Client: The target is a glutathione S-transferase domain-containing protein from Bacillota: MTKLELFYKDVCPYCQKVFRFIDKYNLRDKITFTNISSNPADKDRLIEVGGSVQVPCLFIDDKPMYESSDIIEYLKNNLVK

The starting design is an antibody Fv: VH: QVQLVQSGAEVKKPGSSVKVSCKASGYDFLLFFIHWVRQAPGQGLEWMGWIDPENGSTQYNEKFKGRVTITADKSTSTAYMELSSLRSEDTAVYYCARLYRNRFYWGQGTTVTVSS VL: DIQMTQSPSSLSASVGDRVTITCKASQNIYNFLAWYQQKPGKAPKSLISSASTLTSGVPSRFSGSGSGTDFTLTISSLQPEDFATYFCQQTYSGAITFGQGTKVEIK

Predicted structure:
Amino acid sequence: MTKLELFYKDVCPYCQKVFRFIDKYNLRDKITFTNISSNPADKDRLIEVGGSVQVPCLFIDDKPMYESSDIIEYLKNNLVK
Amino acid sequence: QVQLVQSGAEVKKPGSSVKVSCKASGYDFLLFFIHWVRQAPGQGLEWMGWIDPENGSTQYNEKFKGRVTITADKSTSTAYMELSSLRSEDTAVYYCARLYRNRFYWGQGTTVTVSS
Amino acid sequence: DIQMTQSPSSLSASVGDRVTITCKASQNIYNFLAWYQQKPGKAPKSLISSASTLTSGVPSRFSGSGSGTDFTLTISSLQPEDFATYFCQQTYSGAITFGQGTKVEIK
């Protein structure tokens, strides 16, 4: 089963764009949400494993995907059939 | 081919308004913000604001708040920037751009000249 | 707002010279910095994104370095076509800001 973890922060318009897509297609149960604003350890993990502090970032089986547009296309093609 | 194609040059009188269009093609218009930037003759680049075409949300540079309105038309994949109460110092080239992978992809620019 | 300060504001150099332009951010922007070249009457052309990633089709004499607050654009051997204005852009904040620009003139 593909493991999906979405990193985000407070006050993030690009993150909200991904959230709206997730809500539109009822994908919440398939994705873990990790707020880097509230936990420094999660921010550190995003940087160390992902390679960038940029959010939104979707970890797909621990591999980073940045850019809200790419993330939305991935979710559309793989979870919304 | 990803493209942002802007409307043609405009000559306006002080106190009037201008509306510049930016037609997007070659990508999913709803997935990307559109930014607007201007450049007065011989001057640097000045960010005006952005719009999310998907839901119409915007952020404006405080300098232009109250005079600038950015809109988008999903059916034509076109963004618009309207600047009201024009002054001579609004004479500039106006650019639209989309942000992807930490840089702008620019439209060709639209010259707006404000003169009596 | 994140202030971007470029230096110098202008410079004159000869063909073949190494040219260095610096950009300083008022706060940590990590590597979220882009460099553009602009010739009179033209839209800006992307040279570098993410501080050091060369845009496709840009000559290898252009390079970018730095992170955090201090960034550098280098032209290793200036060519006649490099006469232009160069500017940096931070992309860390949604409220985009630009450096003031550096005009490079060929002697």
């Amino acid at each position: 089963m593909t493991k999906l973890e979405l990193f985000y922060k407070d006050v993030c318009p690009y993150c909200q764009k991904v959230f709206r897509f997730i809500d539109k297609y009822n994908l919440r149960d398939k994705i873990t949400f990790t707020n880097i604003s509230s936990n420094p350890a999660d921010k550190d993990r995003l940087i160390e494993v992902g390679g960038s502090v940029q959010v939104p970032c979707l970890f797909i089986d621990d591999k980073p995907m940045y850019e809200s547009s790419d993330i939305i296309e991935y979710l559309k093609n793989n979870l919304v059939k | 081919q990803v493209q942002l194609v802007q409307s043609g040059a405009e000559v306006k009188k002080p106190g009037s308004s201008v509306k510049v269009s930016c037609k997007a093609s070659g990508y999913d218009f709803l997935l990307f913000f559109i930014h607007w930037v201007r450049q007065a003759p011989g001057q640097g680049l000045e960010w005006m604001g952005w719009i999310d075409p998907e839901n119409g949300s915007t952020q404006y540079n405080e300098k232009f708040k109250g005079r600038v309105t950015i809109t988008a038309d999903k059916s034509t994949s076109t963004a618009y920037m309207e600047l009201s109460s024009l002054r001579s110092e609004d004479t500039a080239v106006y650019y639209c751009a989309r942000l992807y992978r930490n840089r702008f992809y620019w439209g060709q620019g639209t010259t707006v000249t404000v003169s009596s | 707002d994140i202030q971007m300060t470029q230096s110098p504001s202008s410079l004159s150099a000869s063909v073949g010279d190494r040219v260095t332009i610096t950009c300083k951010a008022s706060q940590n922007i990590y590597n979220f910095l882009a460099w553009y070249q602009q010739k009179p009457g033209k839209a800006p052309k992307s040279l570098i994104s993410s501080a050091s990633t060369l845009t496709s089709g840009v000559p290898s004499r252009f390079s970018g370095s730095g992170s955090g607050t201090d960034f550098t654009l280098t032209i290793s051997s200036l060519q006649p076509e490099d006469f232009a204005t160069y500017f940096c852009q931070q992309t860390y904040s949604g409220a985009i800001t630009f450096g003031q620009g550096t005009k490079v003139e060929i002697k």

How does it sit?

Consultant: Every structure and outcome here is a model's prediction, with no laboratory measurement behind it. H: and L: mark the heavy and light chains, each numbered sequentially, and unprefixed residues are the target's. CDR-H1 and CDR-H2 cover helical P13, Y14, K17 and R20, with H:D52 and H:E54 forming salt bridges to the basic pair. CDR-H1 also reaches S69, I72 and E73. CDR-H3 meets acidic E67 and D70, while CDR-L1 rests on the loop carrying V53 and Q54.

Client: The first step is H:L31->H. That leucine lies against S69, I72 and E73. What happens?

Consultant: It is expected to hurt badly, and the model cannot place the variant with confidence. A polar ring may be a poor substitute for leucine beside nonpolar I72.

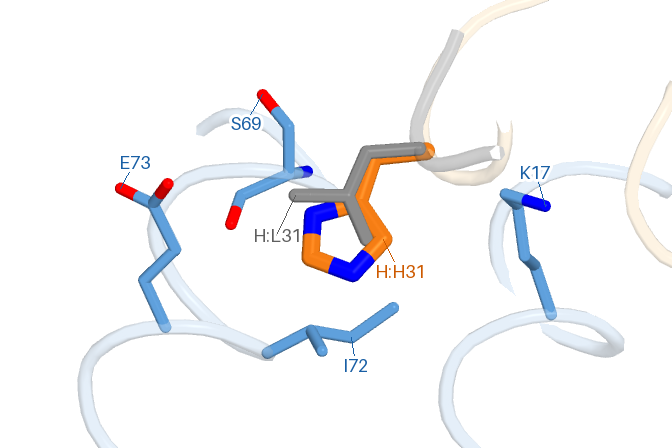
H:L31->H, overlaid on the earlier pose near S69, I72 and E73, with the old side chain gray, the new one orange and target residues blue. Here and below, any dashes link polar atoms that lie close in one sampled model; the text counts only contacts that most of the models share.

Client: Next is H:N55->D/H:L99->I/L:Y30->N. The originals graze R20, graze Y14 and pack against V53, respectively.

Consultant: The variant is predicted to bind far more weakly, with no reliable pose. Losing the ring on V53 could matter, but the mutations cannot be judged separately.

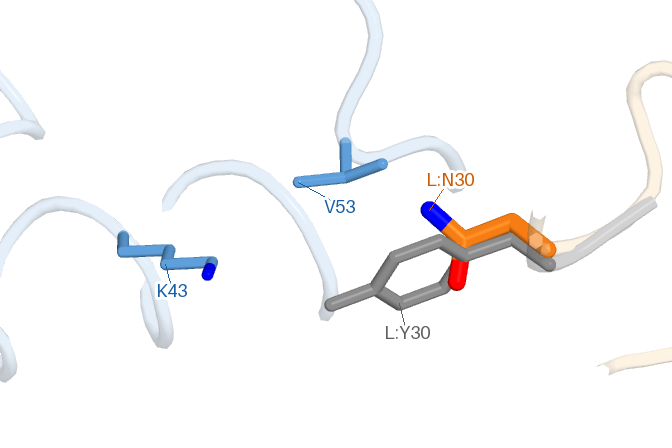
L:Y30->N, overlaid on the earlier pose near K43 and V53.

Client: And H:L30->D/H:F33->Y/H:Y100->F? H:L30 hydrogen-bonds to K17 through its backbone, H:F33 covers P13 and Y14, and H:Y100 lies along E67 and D70, hydrogen-bonding to the latter.

Consultant: Together they are expected to hurt greatly, leaving the placement uncertain. One ring gains a hydroxyl at a largely nonpolar patch, and another loses one beside an acid. Either could be costly, as could the new charge.

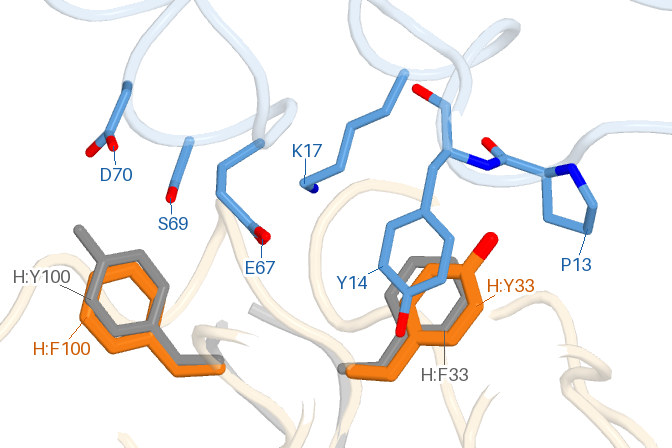
H:F33->Y/H:Y100->F, overlaid on the earlier pose near P13, Y14, E67 and D70.

Client: What about H:Y100->K alone, replacing the tyrosine on E67 and D70?

Consultant: Predicted binding is much weaker, and no dependable pose emerges. Lysine looks a natural partner for those acids, but charge alone apparently cannot replace the tyrosine's fit.

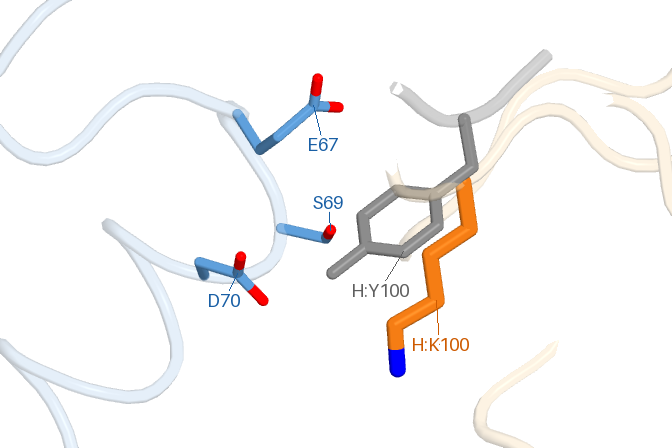
H:Y100->K beside E67, S69 and D70.

Client: Then H:F33->Y/H:R101->Y/L:Y92->P. H:F33 sits on P13 and Y14, H:R101 touches E67 and forms a salt bridge with D70, and L:Y92 has no steady contact.

Consultant: This is expected to hurt severely, and the model settles on no clear arrangement. H:F33->Y recurs, which makes it suspect without proving anything. Proline might also distort CDR-L3.

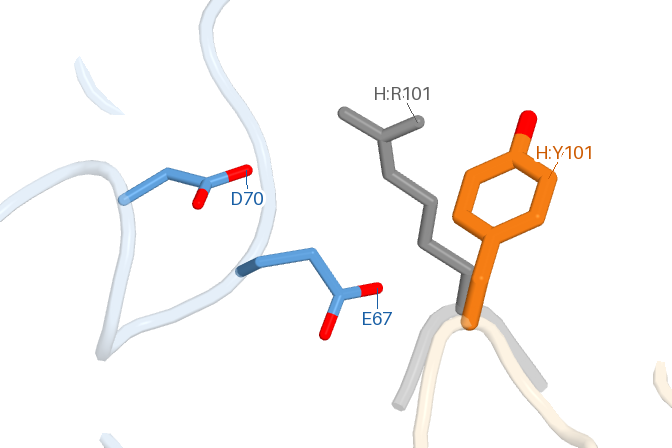
H:R101->Y, overlaid on the earlier pose near E67 and D70.

Client: How about H:N55->I/H:Y100->Q/H:R101->Y? The asparagine skims R20, and the other two hold E67 and D70.

Consultant: Predicted binding is about unchanged, so the starting design stays the incumbent. H:I55 packs against R20, and H:Q100 hydrogen-bonds to S69. H:Y101 lies on E67, bonds to it through the backbone and hydrogen-bonds to D70. H:F33 gains K17, while H:L31 loses E73. The new tyrosine may take over the old one's job.

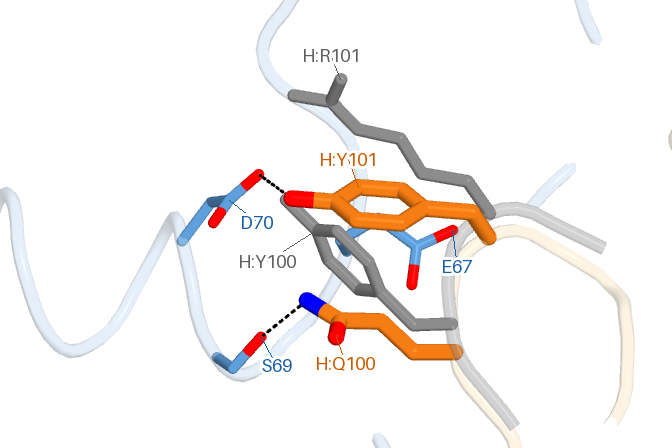
H:Y100->Q/H:R101->Y beside E67, S69 and D70.

Client: Now L:Y30->K, where the tyrosine rests on V53.

Consultant: Expect it to hurt a great deal, with no trustworthy pose. Lysine probably covers valine less well than a ring, and nearby K43 may repel it.

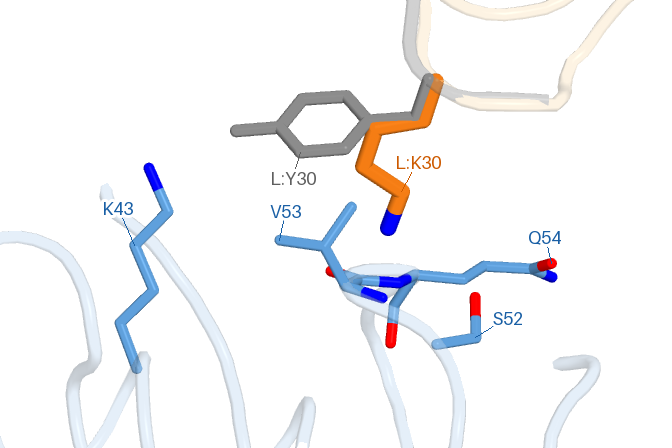
L:Y30->K, overlaid on the earlier pose near K43, V53 and Q54.

Client: What does H:R101->T do? The arginine packs against E67 and pairs with D70.

Consultant: The variant is predicted to bind much more weakly and cannot be confidently positioned. Threonine is probably too short to reach across these acids as arginine or tyrosine can.

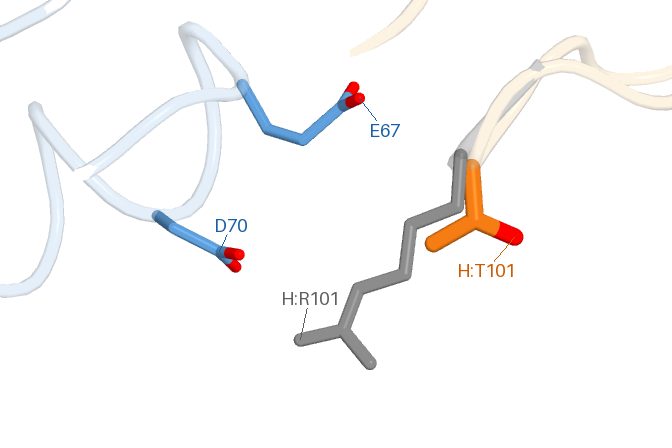
H:R101->T, overlaid on the earlier pose near E67 and D70.

Client: And H:L30->R? That leucine's contact is a backbone hydrogen bond to K17.

Consultant: It is expected to hurt sharply, and the pose becomes doubtful. The contacts do not explain why, since arginine keeps the same backbone atoms. Positive charge near K17 and R20 is one possibility.

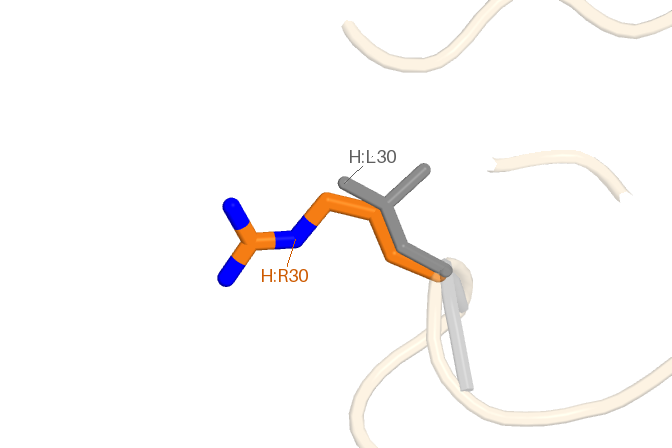
H:L30->R, with no target residue close enough to be drawn.

Client: Next comes L:Y30->S, at the tyrosine on V53.

Consultant: The model predicts far weaker binding and offers no firm placement. Serine keeps a hydroxyl but lacks the ring. Taken with the asparagine and lysine variants, this suggests the broad aromatic surface matters.

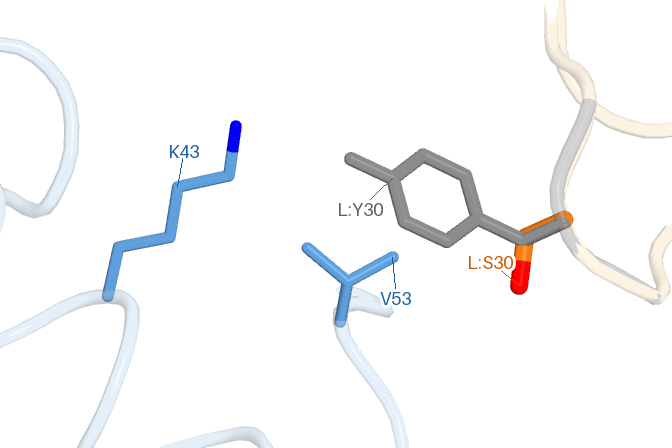
L:Y30->S, overlaid on the earlier pose near K43 and V53.

Client: What of H:N55->V/H:R101->K/L:N31->D? H:N55 brushes R20, H:R101 engages E67 and D70, and L:N31 makes no lasting contact.

Consultant: This variant is predicted to bind more tightly and becomes the incumbent. H:V55 packs against R20, and H:F33 gains K17. H:K101 lies along E67 and adds a backbone hydrogen bond to it, but drops the D70 salt bridge. L:D31 still has no steady partner. Better packing may outweigh the lost bridge, though no single mutation can take the credit.

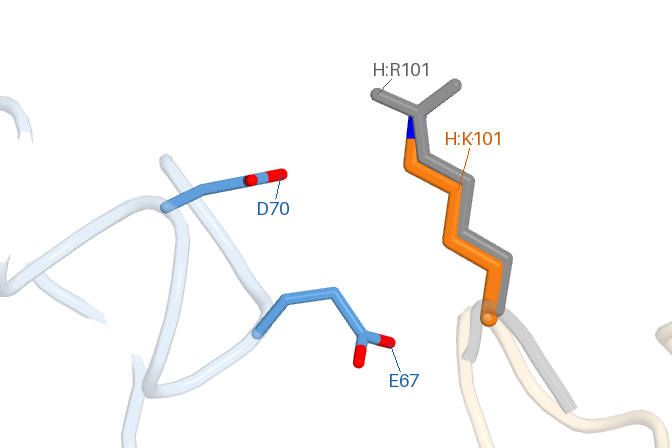
H:R101->K beside E67 and D70.

Client: On that incumbent, consider H:Y100->F. The tyrosine still packs against E67 and D70 and hydrogen-bonds to D70.

Consultant: That is expected to hurt heavily, leaving no convincing pose. Only the hydroxyl is removed, so its bond to D70 probably matters. The glutamine variant fits this reading, since H:Y101 supplies such a bond there.

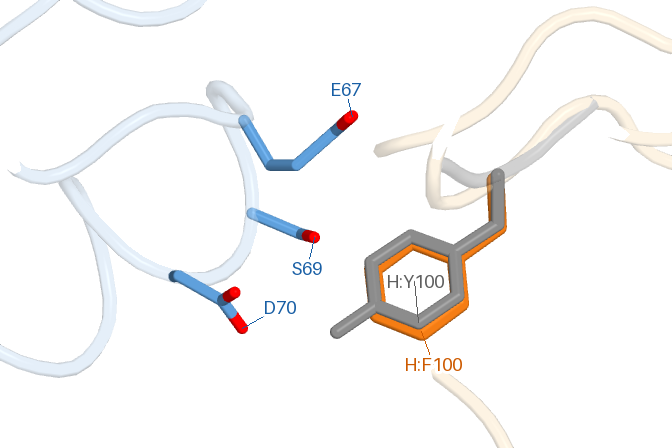
H:Y100->F beside E67, S69 and D70.

Client: And L:F32->L? The phenylalanine leans on V53 and Q54.

Consultant: It is expected to help, and it is carried forward. L:L32 only grazes S52, V53 and Q54, but L:Y92 now packs against V53. The smaller side chain may leave room for that tyrosine to settle.

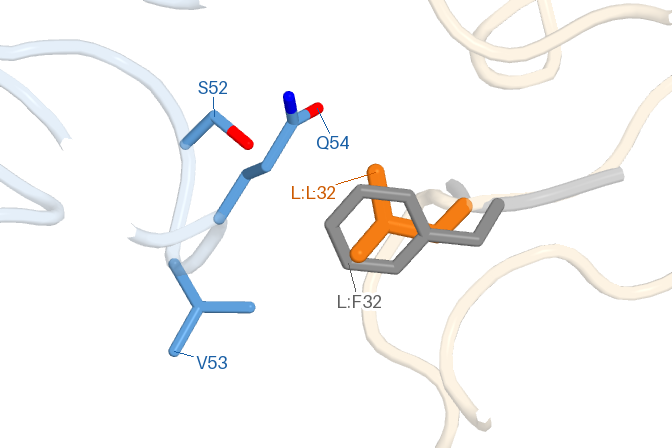
L:F32->L beside S52, V53 and Q54.

Client: Next is H:D28->T/L:G94->F/L:A95->P. None of the original residues touches the target consistently.

Consultant: Tighter binding is predicted, making this the incumbent. L:F94 packs against P13, while H:T28 and L:P95 have no steady contacts. H:H35 now hydrogen-bonds to Y14, H:L99 packs against Y14 and L:L32 against V53, although H:L31 loses S69. Aromatic rings stack well on proline, and L:P95 may stiffen the loop, but the contributions are not separable.

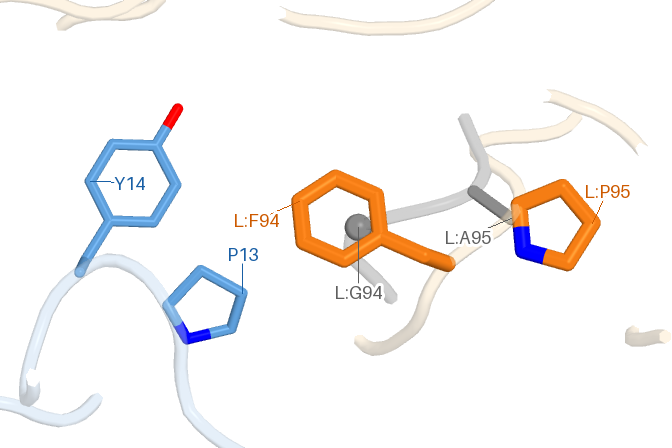
L:G94->F/L:A95->P beside P13 and Y14.

Client: What about H:D52->Y/H:L99->I/L:L32->I? H:D52 packs against K17 and forms salt bridges with K17 and R20. H:L99 rests on Y14, and L:L32 on V53 and Q54.

Consultant: This is predicted to bind far more weakly than the incumbent. H:Y52 still touches K17 but forms no salt bridges, and H:E54 loses its bridge to K17. The backbone bond to K17 shifts from H:L30 to H:L31. H:I99 only skims Y14, while L:I32 keeps the leucine's contacts. Lost charge pairing is the likeliest cause, though it is not isolated.

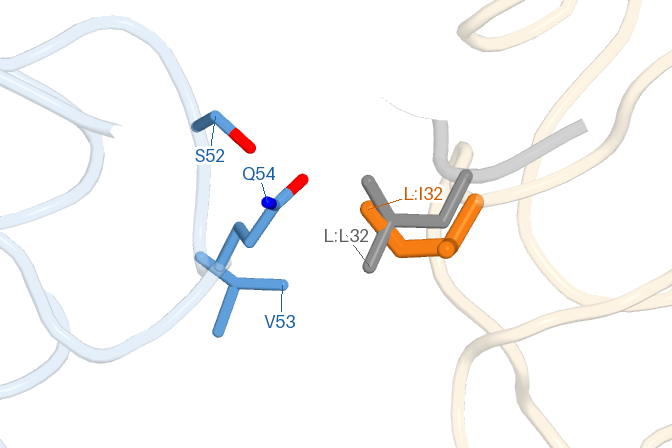
L:L32->I beside S52, V53 and Q54.

Client: Which design comes out best overall?

Consultant: The one carrying H:D28->T/H:N55->V/H:R101->K/L:N31->D/L:F32->L/L:G94->F/L:A95->P. It has a confidently modelled interface and is predicted to bind far more tightly than the start. Its sequence is: VH: QVQLVQSGAEVKKPGSSVKVSCKASGYTFLLFFIHWVRQAPGQGLEWMGWIDPEVGSTQYNEKFKGRVTITADKSTSTAYMELSSLRSEDTAVYYCARLYKNRFYWGQGTTVTVSS VL: DIQMTQSPSSLSASVGDRVTITCKASQNIYDLLAWYQQKPGKAPKSLISSASTLTSGVPSRFSGSGSGTDFTLTISSLQPEDFATYFCQQTYSFPITFGQGTKVEIK

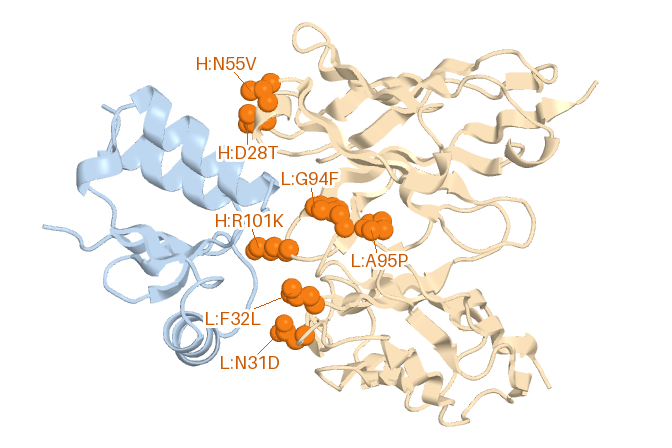
The whole final complex, target pale blue and binder pale orange, with side chains that differ from the start as orange spheres.

Client: So what does this target want from a binder?

Consultant: Around P13 and Y14, the predictions favor aromatic and nonpolar cover from H:F33, H:W50, H:L99 and L:F94, with H:H35 hydrogen-bonding to Y14. At K17 and R20, they favor the acids H:D52 and H:E54, with H:V55 packing alongside. E67 and D70 appear to want a neutral hydrogen-bond donor such as H:Y100, next to a long side chain at H:101.

In the light chain, they favor the smaller leucine at L:32 and tyrosine at L:30, which in the final model touches K43, I47 and V53 and hydrogen-bonds to K43. They also favor keeping leucine at H:30 and at H:31, the latter against I72 and E73.

The predictions argue against arginine at H:30, histidine at H:31, lysine or phenylalanine at H:100, threonine at H:101, and lysine or serine at L:30. H:F33->Y, H:D52->Y and H:L99->I also look risky, though each appears only alongside other mutations.